User: The target is a DUF3227 domain-containing protein from a Nitrososphaeria archaeon.

Target sequence: MIGEVPPRDYVERLLRQWLLKLLGNTGLVALEYQLRKVLGKSPYQVFYENPNDLYNAFRTIFGEGAEALLRVLFSTMIREGAIDAPSPDEILVLMRRNDEDARKALLKMLRPSWV

Starting nanobody, numbered sequentially along the chain: QVQLQESGGGLVAAGGSLRLSCAASGNTSGILITGWYRQAPGKERELVASIASDGIIAYADSVKGRFTISRDNAKNTVYLAMASLKPEDTAVYYCAAIVLEPAPYNPNEEEVNNYWGQGTQVTVSS

The predicted pose of the binder on its target:
Amino acid sequence: MIGEVPPRDYVERLLRQWLLKLLGNTGLVALEYQLRKVLGKSPYQVFYENPNDLYNAFRTIFGEGAEALLRVLFSTMIREGAIDAPSPDEILVLMRRNDEDARKALLKMLRPSWV
Amino acid sequence: QVQLQESGGGLVAAGGSLRLSCAASGNTSGILITGWYRQAPGKERELVASIASDGIIAYADSVKGRFTISRDNAKNTVYLAMASLKPEDTAVYYCAAIVLEPAPYNPNEEEVNNYWGQGTQVTVSS
Repeated sequence: MIGEVPPRDYVERLLRQWLLKLLGNTGLVALEYQLRKVLGKSPYQVFYENPNDLYNAFRTIFGEGAEALLRVLFSTMIREGAIDAPSPDEILVLMRRNDEDARKALLKMLRPSWV
Repeated sequence: QVQLQESGGGLVAAGGSLRLSCAASGNTSGILITGWYRQAPGKERELVASIASDGIIAYADSVKGRFTISRDNAKNTVYLAMASLKPEDTAVYYCAAIVLEPAPYNPNEEEVNNYWGQGTQVTVSS
């Protein structure tokens, strides 16, 4: 897993798990409704397929608050060892890019709990 | 910190209308999503409608076309206009907000907190 793109199922469950920890159940339900309205499909599928599309959905829903929210999410994940990055800003740089190299680099930072 | 106060519940005949209000006070600039939730007796709490900070609105399928969520930023108030009410809409309705705000012991860091109102009863008679 280290240095490889994790399986889709793992990536999708990891994102949902950490959003759940951040927002609680009722907050996550509200975010999922908003994201599905903007994206037309599962936000977790979108994260795996194109993190930039998810980033843009957050921008659409939250405006200038989007990066602050994502920074809290990623800071929590770094602190708990779920993502291997020096800071949330390095993750956000990759999410702002719309290319396959950025997608792979971001997903390779994820640390599965069973590896 | 954010405080939420619901109002506007009551008893109404089927087919009638009500408007609920959720007034927010305190440090409201960090509100990301305000949502209306409801809980009928013996059922789990469910999302009814939500409005995000940039104005994107989403509805549960069961209320789409009948309920309208709106926001008055000058009053820090979110409304739920309920029309064509059915006995199945009978529930306690709760306002809740997801808020991004400075952490209490490290103000250079932010955290996400949930705030709830106390609920307001809506009863639709058949």

Advisor: All structures and outcomes here are computed rather than measured, with binding predicted from how a model scores the interface.

User: What happens with I57F and L100R together?

Advisor: This variant is far inferior to the starting design by the score. In CDR2, I57 has a backbone hydrogen bond to the target's K37, whereas F57 only grazes the target's S75 and R79. In CDR3, L100 rests against the target's A68, but R100 lies against T26. The binder's I56 also loses its packing with the target's Q34. Such different partners suggest that the whole nanobody shifts, though neither replacement can be singled out.

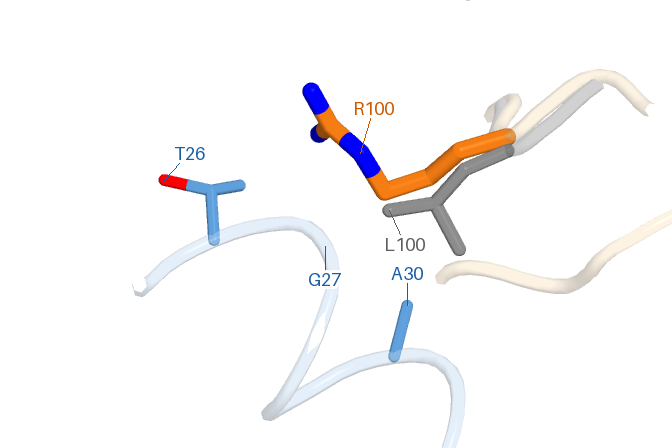
L100R near the target's T26, G27 and A30, with the old binder laid onto the new pose, the old side chain gray, the new one orange and target residues blue. Dashes in these pictures mark polar contacts in a single prediction; only those that persist from model to model count as bonds in the text.

User: How about L100W with E111R?

Advisor: The predicted effect is strongly negative. Originally L100 touches the target's A68, and E111, also in CDR3, skims the target's V72. With a larger ring at one position and a reversed charge at the other, the model cannot place the nanobody reliably, so there are no new contacts to read.

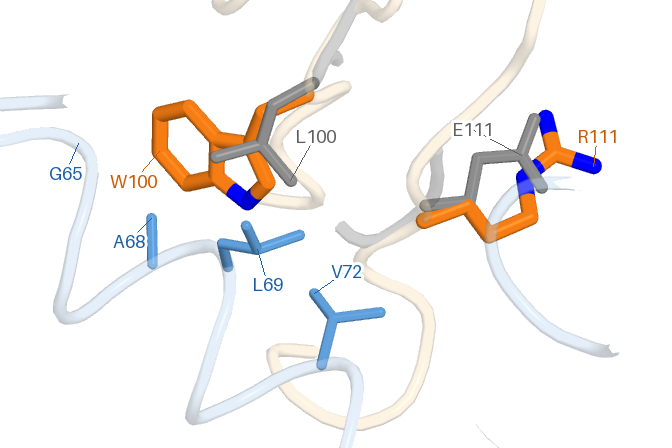
L100W and E111R with the target's G65, A68, L69 and V72.

User: And L100F alone?

Advisor: By the score, it is much inferior. Leucine's contact with the target's A68 gives way to an uncertain pose. Phenylalanine is hydrophobic too, so I infer that this spot on the target helix suits leucine's size and shape better than a rigid ring.

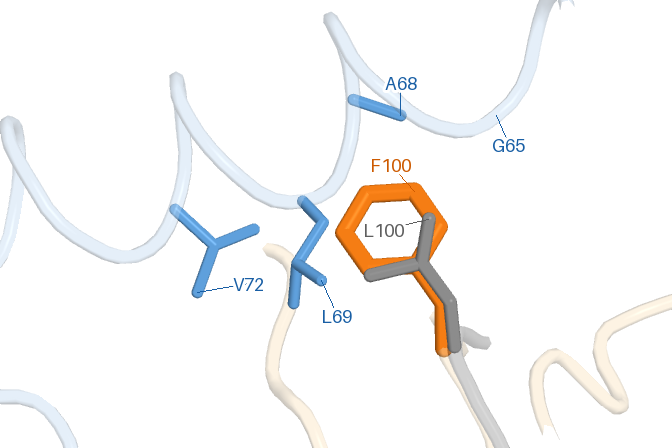
L100F beside the target's G65, A68, L69 and V72.

User: What does A58V do together with N114H?

Advisor: The pair has a large negative predicted effect. A58 in CDR2 sits against the target's Y33 and Q34, while N114 in CDR3 hydrogen-bonds to the backbone of the target's L23. The variant has no dependable pose, and either replacement, or their combination, could be responsible.

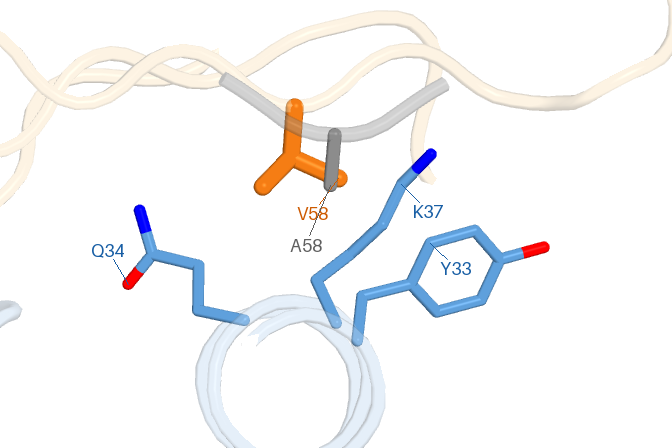
A58V with the target's Y33, Q34 and K37.

User: What about D54Y with A58Q?

Advisor: That variant is inferior by a wide margin on the score. D54 in CDR2 makes a backbone-to-backbone hydrogen bond with the target's I61 and also bonds to the backbone of G63, while A58 meets the target's Y33 and Q34. Both side chains grow, and the placement becomes too uncertain to show what either does.

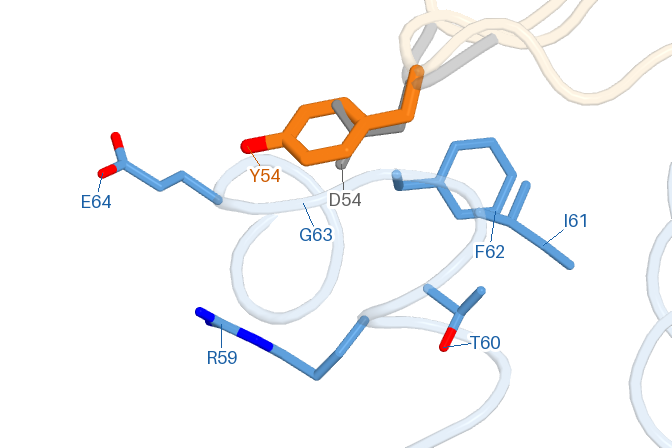
D54Y alongside the target's stretch from R59 to E64.

User: How does I51N fare?

Advisor: Its predicted effect is sharply negative. This CDR2 residue only brushes the target's Q34, as either isoleucine or asparagine, so the contacts do not explain the loss. Position 51 usually faces a nanobody's core, and a polar group there may unsettle the loop.

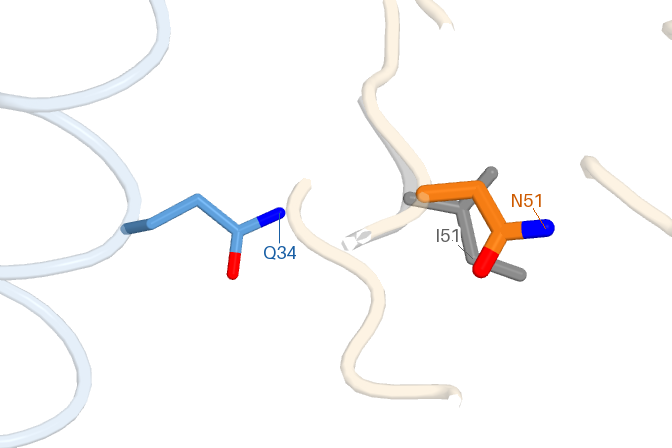
I51N near the target's Q34.

User: What if A58Q is made by itself?

Advisor: It ranks as far inferior by the score. Alanine fits against the target's Y33 and Q34, but glutamine leaves no trustworthy pose. A long polar side chain probably suits this close-fitting spot poorly. This replacement is therefore harmful in the model even without D54Y, whose own effect remains unknown.

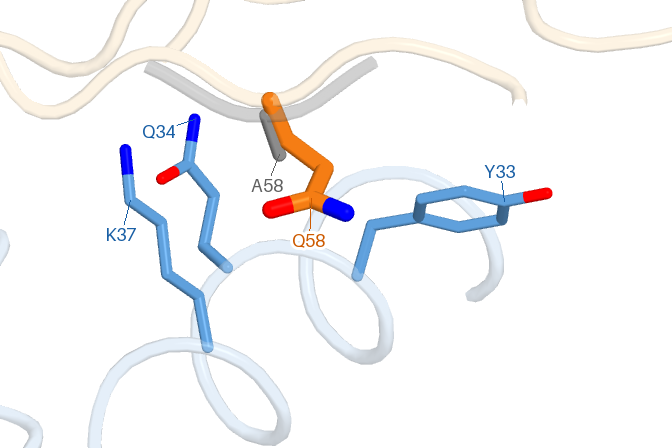
A58Q beside the target's Y33, Q34 and K37.

User: What comes of Y59R?

Advisor: The predicted effect is negative, and large. Y59, at the end of CDR2, has only a faint contact with the target's Y33, yet with arginine the model cannot settle on a placement. So small a contact hardly accounts for that; the ring may help support the nanobody's own structure.

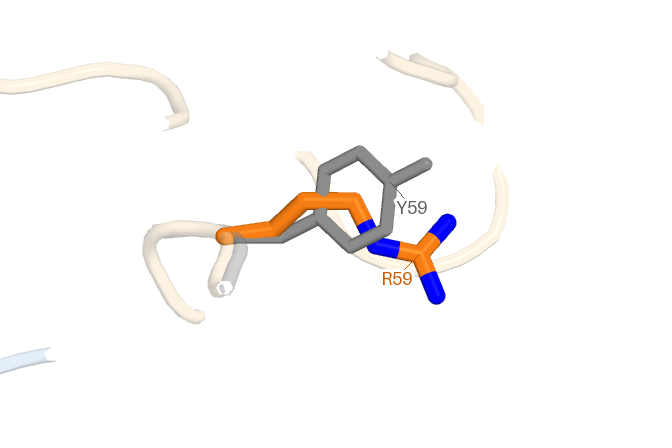
Y59R, with no target residue close enough to be drawn.

User: How does E110L compare?

Advisor: It is plainly inferior by the score. E110 in CDR3 lightly touches the target's A68 and V72, and L110 does no more. A hydrophobic side chain gains no real packing despite these nonpolar neighbors, and the contacts leave the decline unexplained. The starting sequence is still the working design.

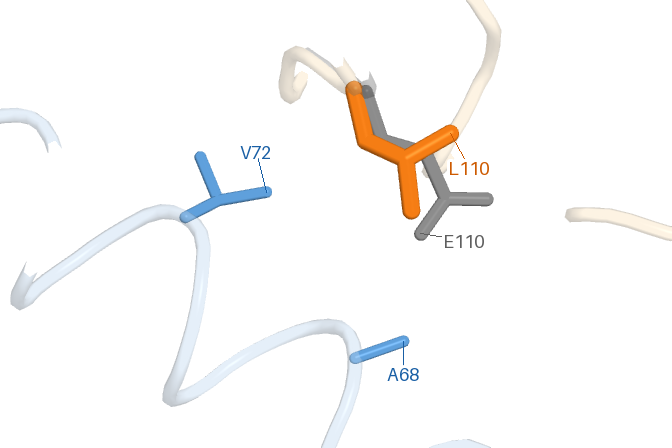
E110L near the target's A68 and V72.

User: What does N114Q do?

Advisor: The predicted effect is clearly positive. N114 hydrogen-bonds to the backbone of the target's L23, whereas Q114 bonds to the target's T26. Elsewhere in CDR3, V112 gains packing against the target's V72. Glutamine keeps the amide and adds a carbon of reach, which may let the loop settle more comfortably. N114Q enters the working design.

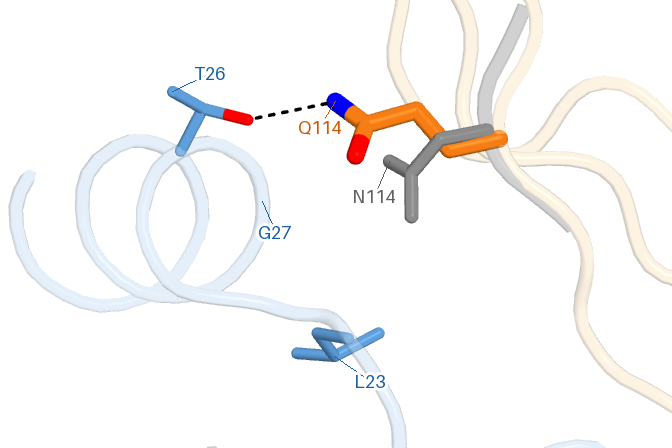
N114Q with the target's L23, T26 and G27.

User: With that in place, what about I57T?

Advisor: The score rates it far inferior to the working design. I57 bonds through its backbone to the target's K37, and with threonine the pose is unreliable. Threonine has the same backbone atoms available, so the larger, nonpolar isoleucine may matter indirectly, by holding CDR2 in shape.

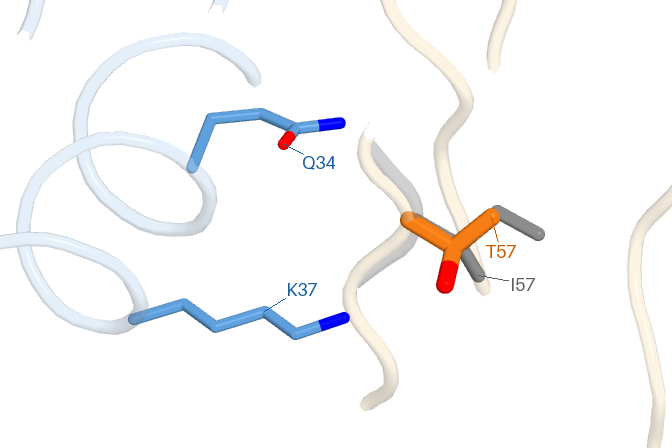
I57T near the target's Q34 and K37.

User: How does E110L behave alongside Q114?

Advisor: Here its predicted effect is heavily negative. Glutamate still just reaches the target's A68 and V72, but the leucine variant now lacks a credible pose. The working design keeps E110.

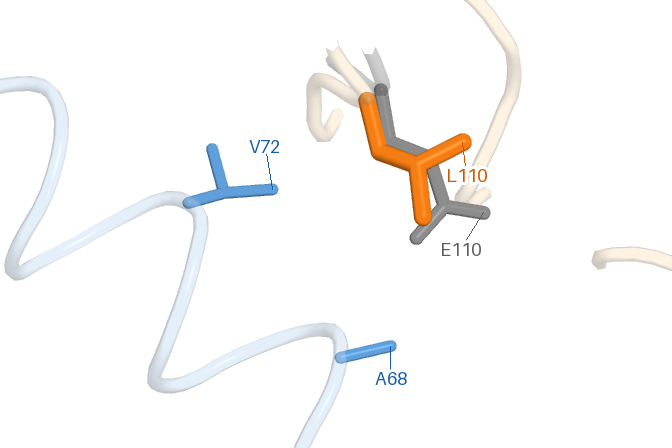
E110L near the target's A68 and V72, with the variant laid onto the earlier design's pose.

User: And E111Q, next door?

Advisor: This variant is distinctly superior by the score. Both E111 and Q111 merely graze the target's V72, so no new contact explains the gain. Glutamine keeps roughly the same shape without the charge, which might help in an acidic stretch of CDR3 beside a nonpolar patch of the target. E111Q joins N114Q in the working design.

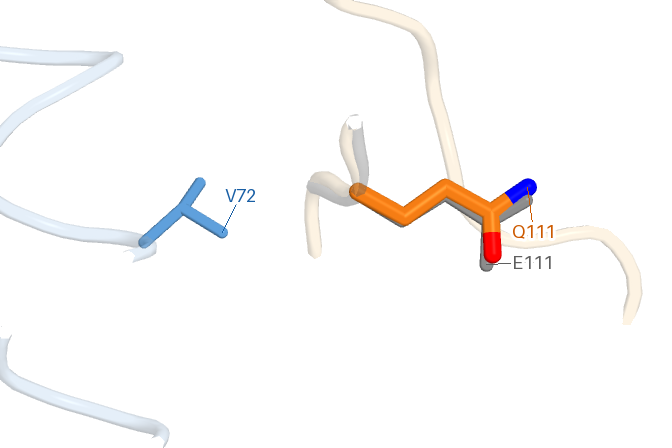
E111Q beside the target's V72.

User: What does E110L do when its neighbor is Q111?

Advisor: It is greatly inferior by the score. The glancing contacts of E110 with the target's A68 and V72 are again replaced by an uncertain placement. Leucine fares poorly in every background so far, perhaps because this position is largely exposed to water or helps shape the loop.

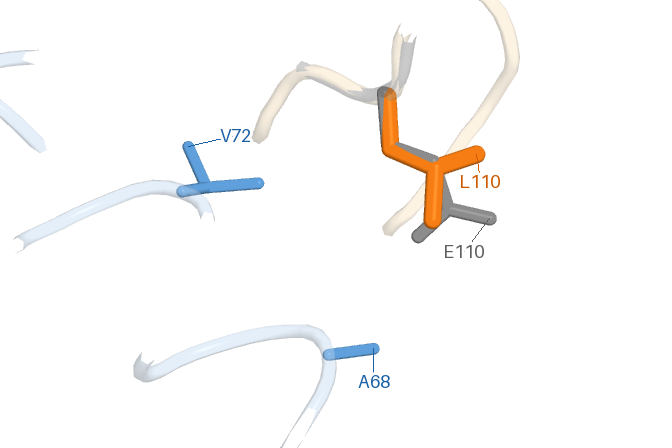
E110L with the target's A68 and V72.

User: What about D54K combined with A58V?

Advisor: Together they have a large positive predicted effect. In the working design, D54 has its backbone bond with the target's I61 and leans on F62. K54 keeps that bond and lies along T60, I61, F62 and G63, plausibly using lysine's long hydrocarbon stem. A58 by now rests only on the target's Y33, while V58 also reaches Q34 and K37. The binder's I56 gains packing with the target's K37, and its A52 loses packing with I61.

Both replacements are carried forward, and neither can take the credit alone. A58V also appears in the poor variant with N114H, so that loss may reflect the histidine or the different background.

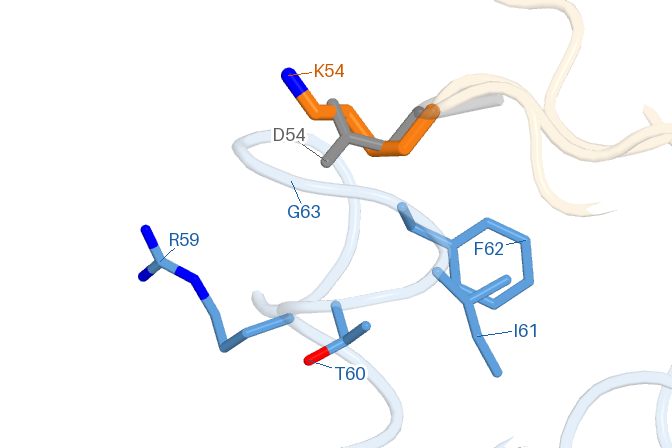
D54K alongside the target's R59, T60, I61, F62 and G63.

User: What is the result of S50N with A52V?

Advisor: By the score, the variant is markedly inferior, by a wide gap. In CDR2, S50 hydrogen-bonds to the target's Q34; N50 keeps that bond and adds another to the backbone of A30. A52 only skims the target's Q34, I61 and F62, whereas V52 presses against them. The binder's I33 also gains packing with the target's L31. These added contacts do not explain the loss, though larger residues could be crowding a snug site.

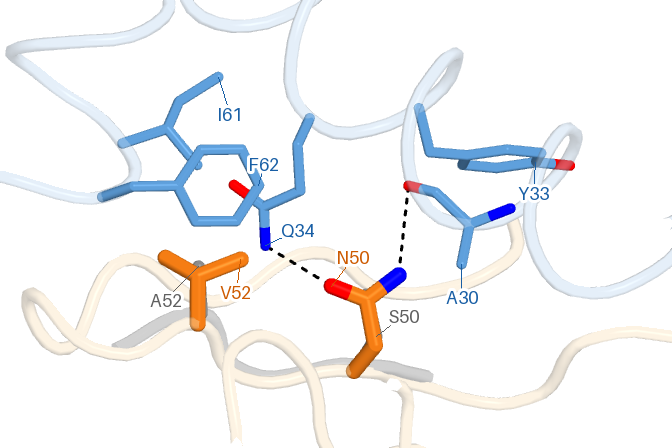
A52V and S50N with the target's A30, Y33, Q34, I61 and F62.

User: How about N108D?

Advisor: The predicted effect is essentially neutral. Neither asparagine nor aspartate at this CDR3 position makes lasting contact with the target, which may be why the added charge matters little. The working design retains N108.

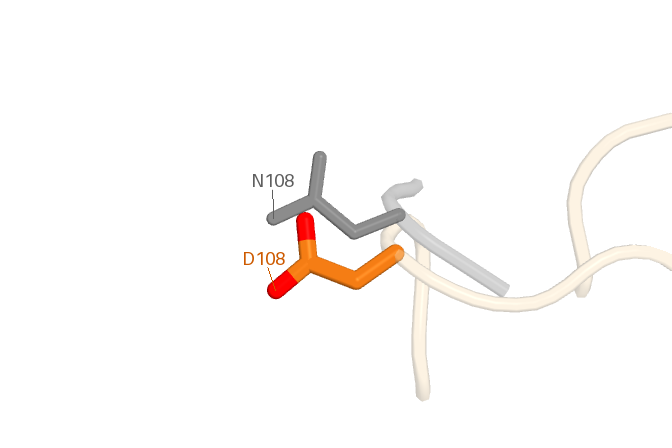
N108D, with no target residue near enough to be drawn.

User: And A52L?

Advisor: Its predicted effect is strongly negative. Leucine turns alanine's light touches into firmer packing with the target's Q34 and I61, but other contacts go. The binder's I33 loses its packing with the target's A30, its L47 loses that with Y33, and K54 loses the backbone bond with I61. Extra bulk seems to wedge the surfaces apart, a reading that also fits the variant containing A52V.

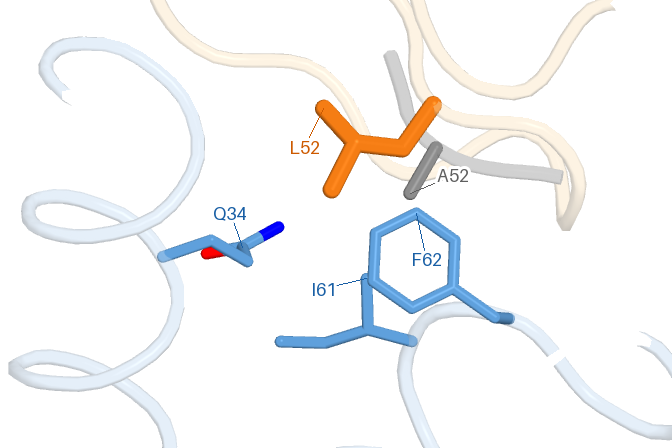
A52L beside the target's Q34, I61 and F62.

User: Which design is best overall?

Advisor: It is the working design carrying D54K, A58V, E111Q and N114Q. It is far superior to the start by the score, and its predicted interface is confident.

Final sequence: QVQLQESGGGLVAAGGSLRLSCAASGNTSGILITGWYRQAPGKERELVASIASKGIIVYADSVKGRFTISRDNAKNTVYLAMASLKPEDTAVYYCAAIVLEPAPYNPNEEQVNQYWGQGTQVTVSS

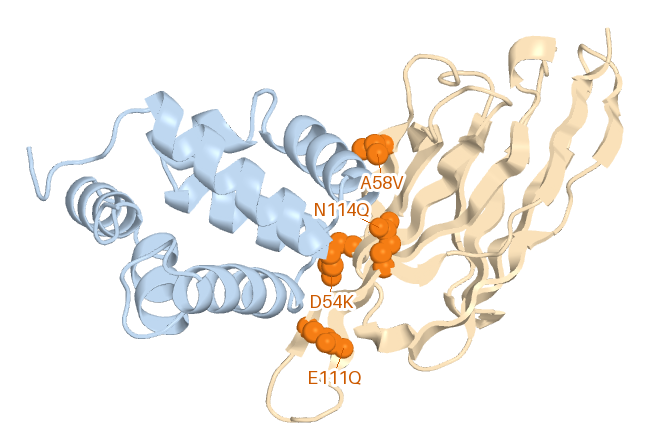
The whole final complex, with the target pale blue, the binder pale orange and side chains that differ from the start as orange spheres.

User: What does this target want from a binder?

Advisor: The predictions favor a close, largely nonpolar fit across its helices, secured by hydrogen bonds. In CDR2, the binder's S50 bonds to the target's Q34, and the backbones of K54, I56 and I57 bond to the target's I61, Q34 and K37, respectively. A long lysine at 54 paired with a compact valine at 58 is favored, as is a small alanine at 52.

In CDR3, the predictions favor leucine at 100 against the target's A68, glutamine at 114 bonding to T26, and neutral glutamine at 111. The binder's I98 covers the target's L23 and G27, and its V112 covers L22 and V72. In CDR1, L32 and I33 meet the target's F62, while framework residues add Y37 and W116 against the target's T26 and L47 against V29 and Y33. These supporting residues are never varied, so their importance is inferred from contacts alone.

The predictions disfavor extra bulk at binder position 52, an aromatic ring at 100, glutamine at 58 and leucine at 110. They also favor leaving I51, I57 and Y59 alone, even though their side chains do little directly with the target. More contacts do not by themselves mean better predicted binding, especially when they disturb the existing fit.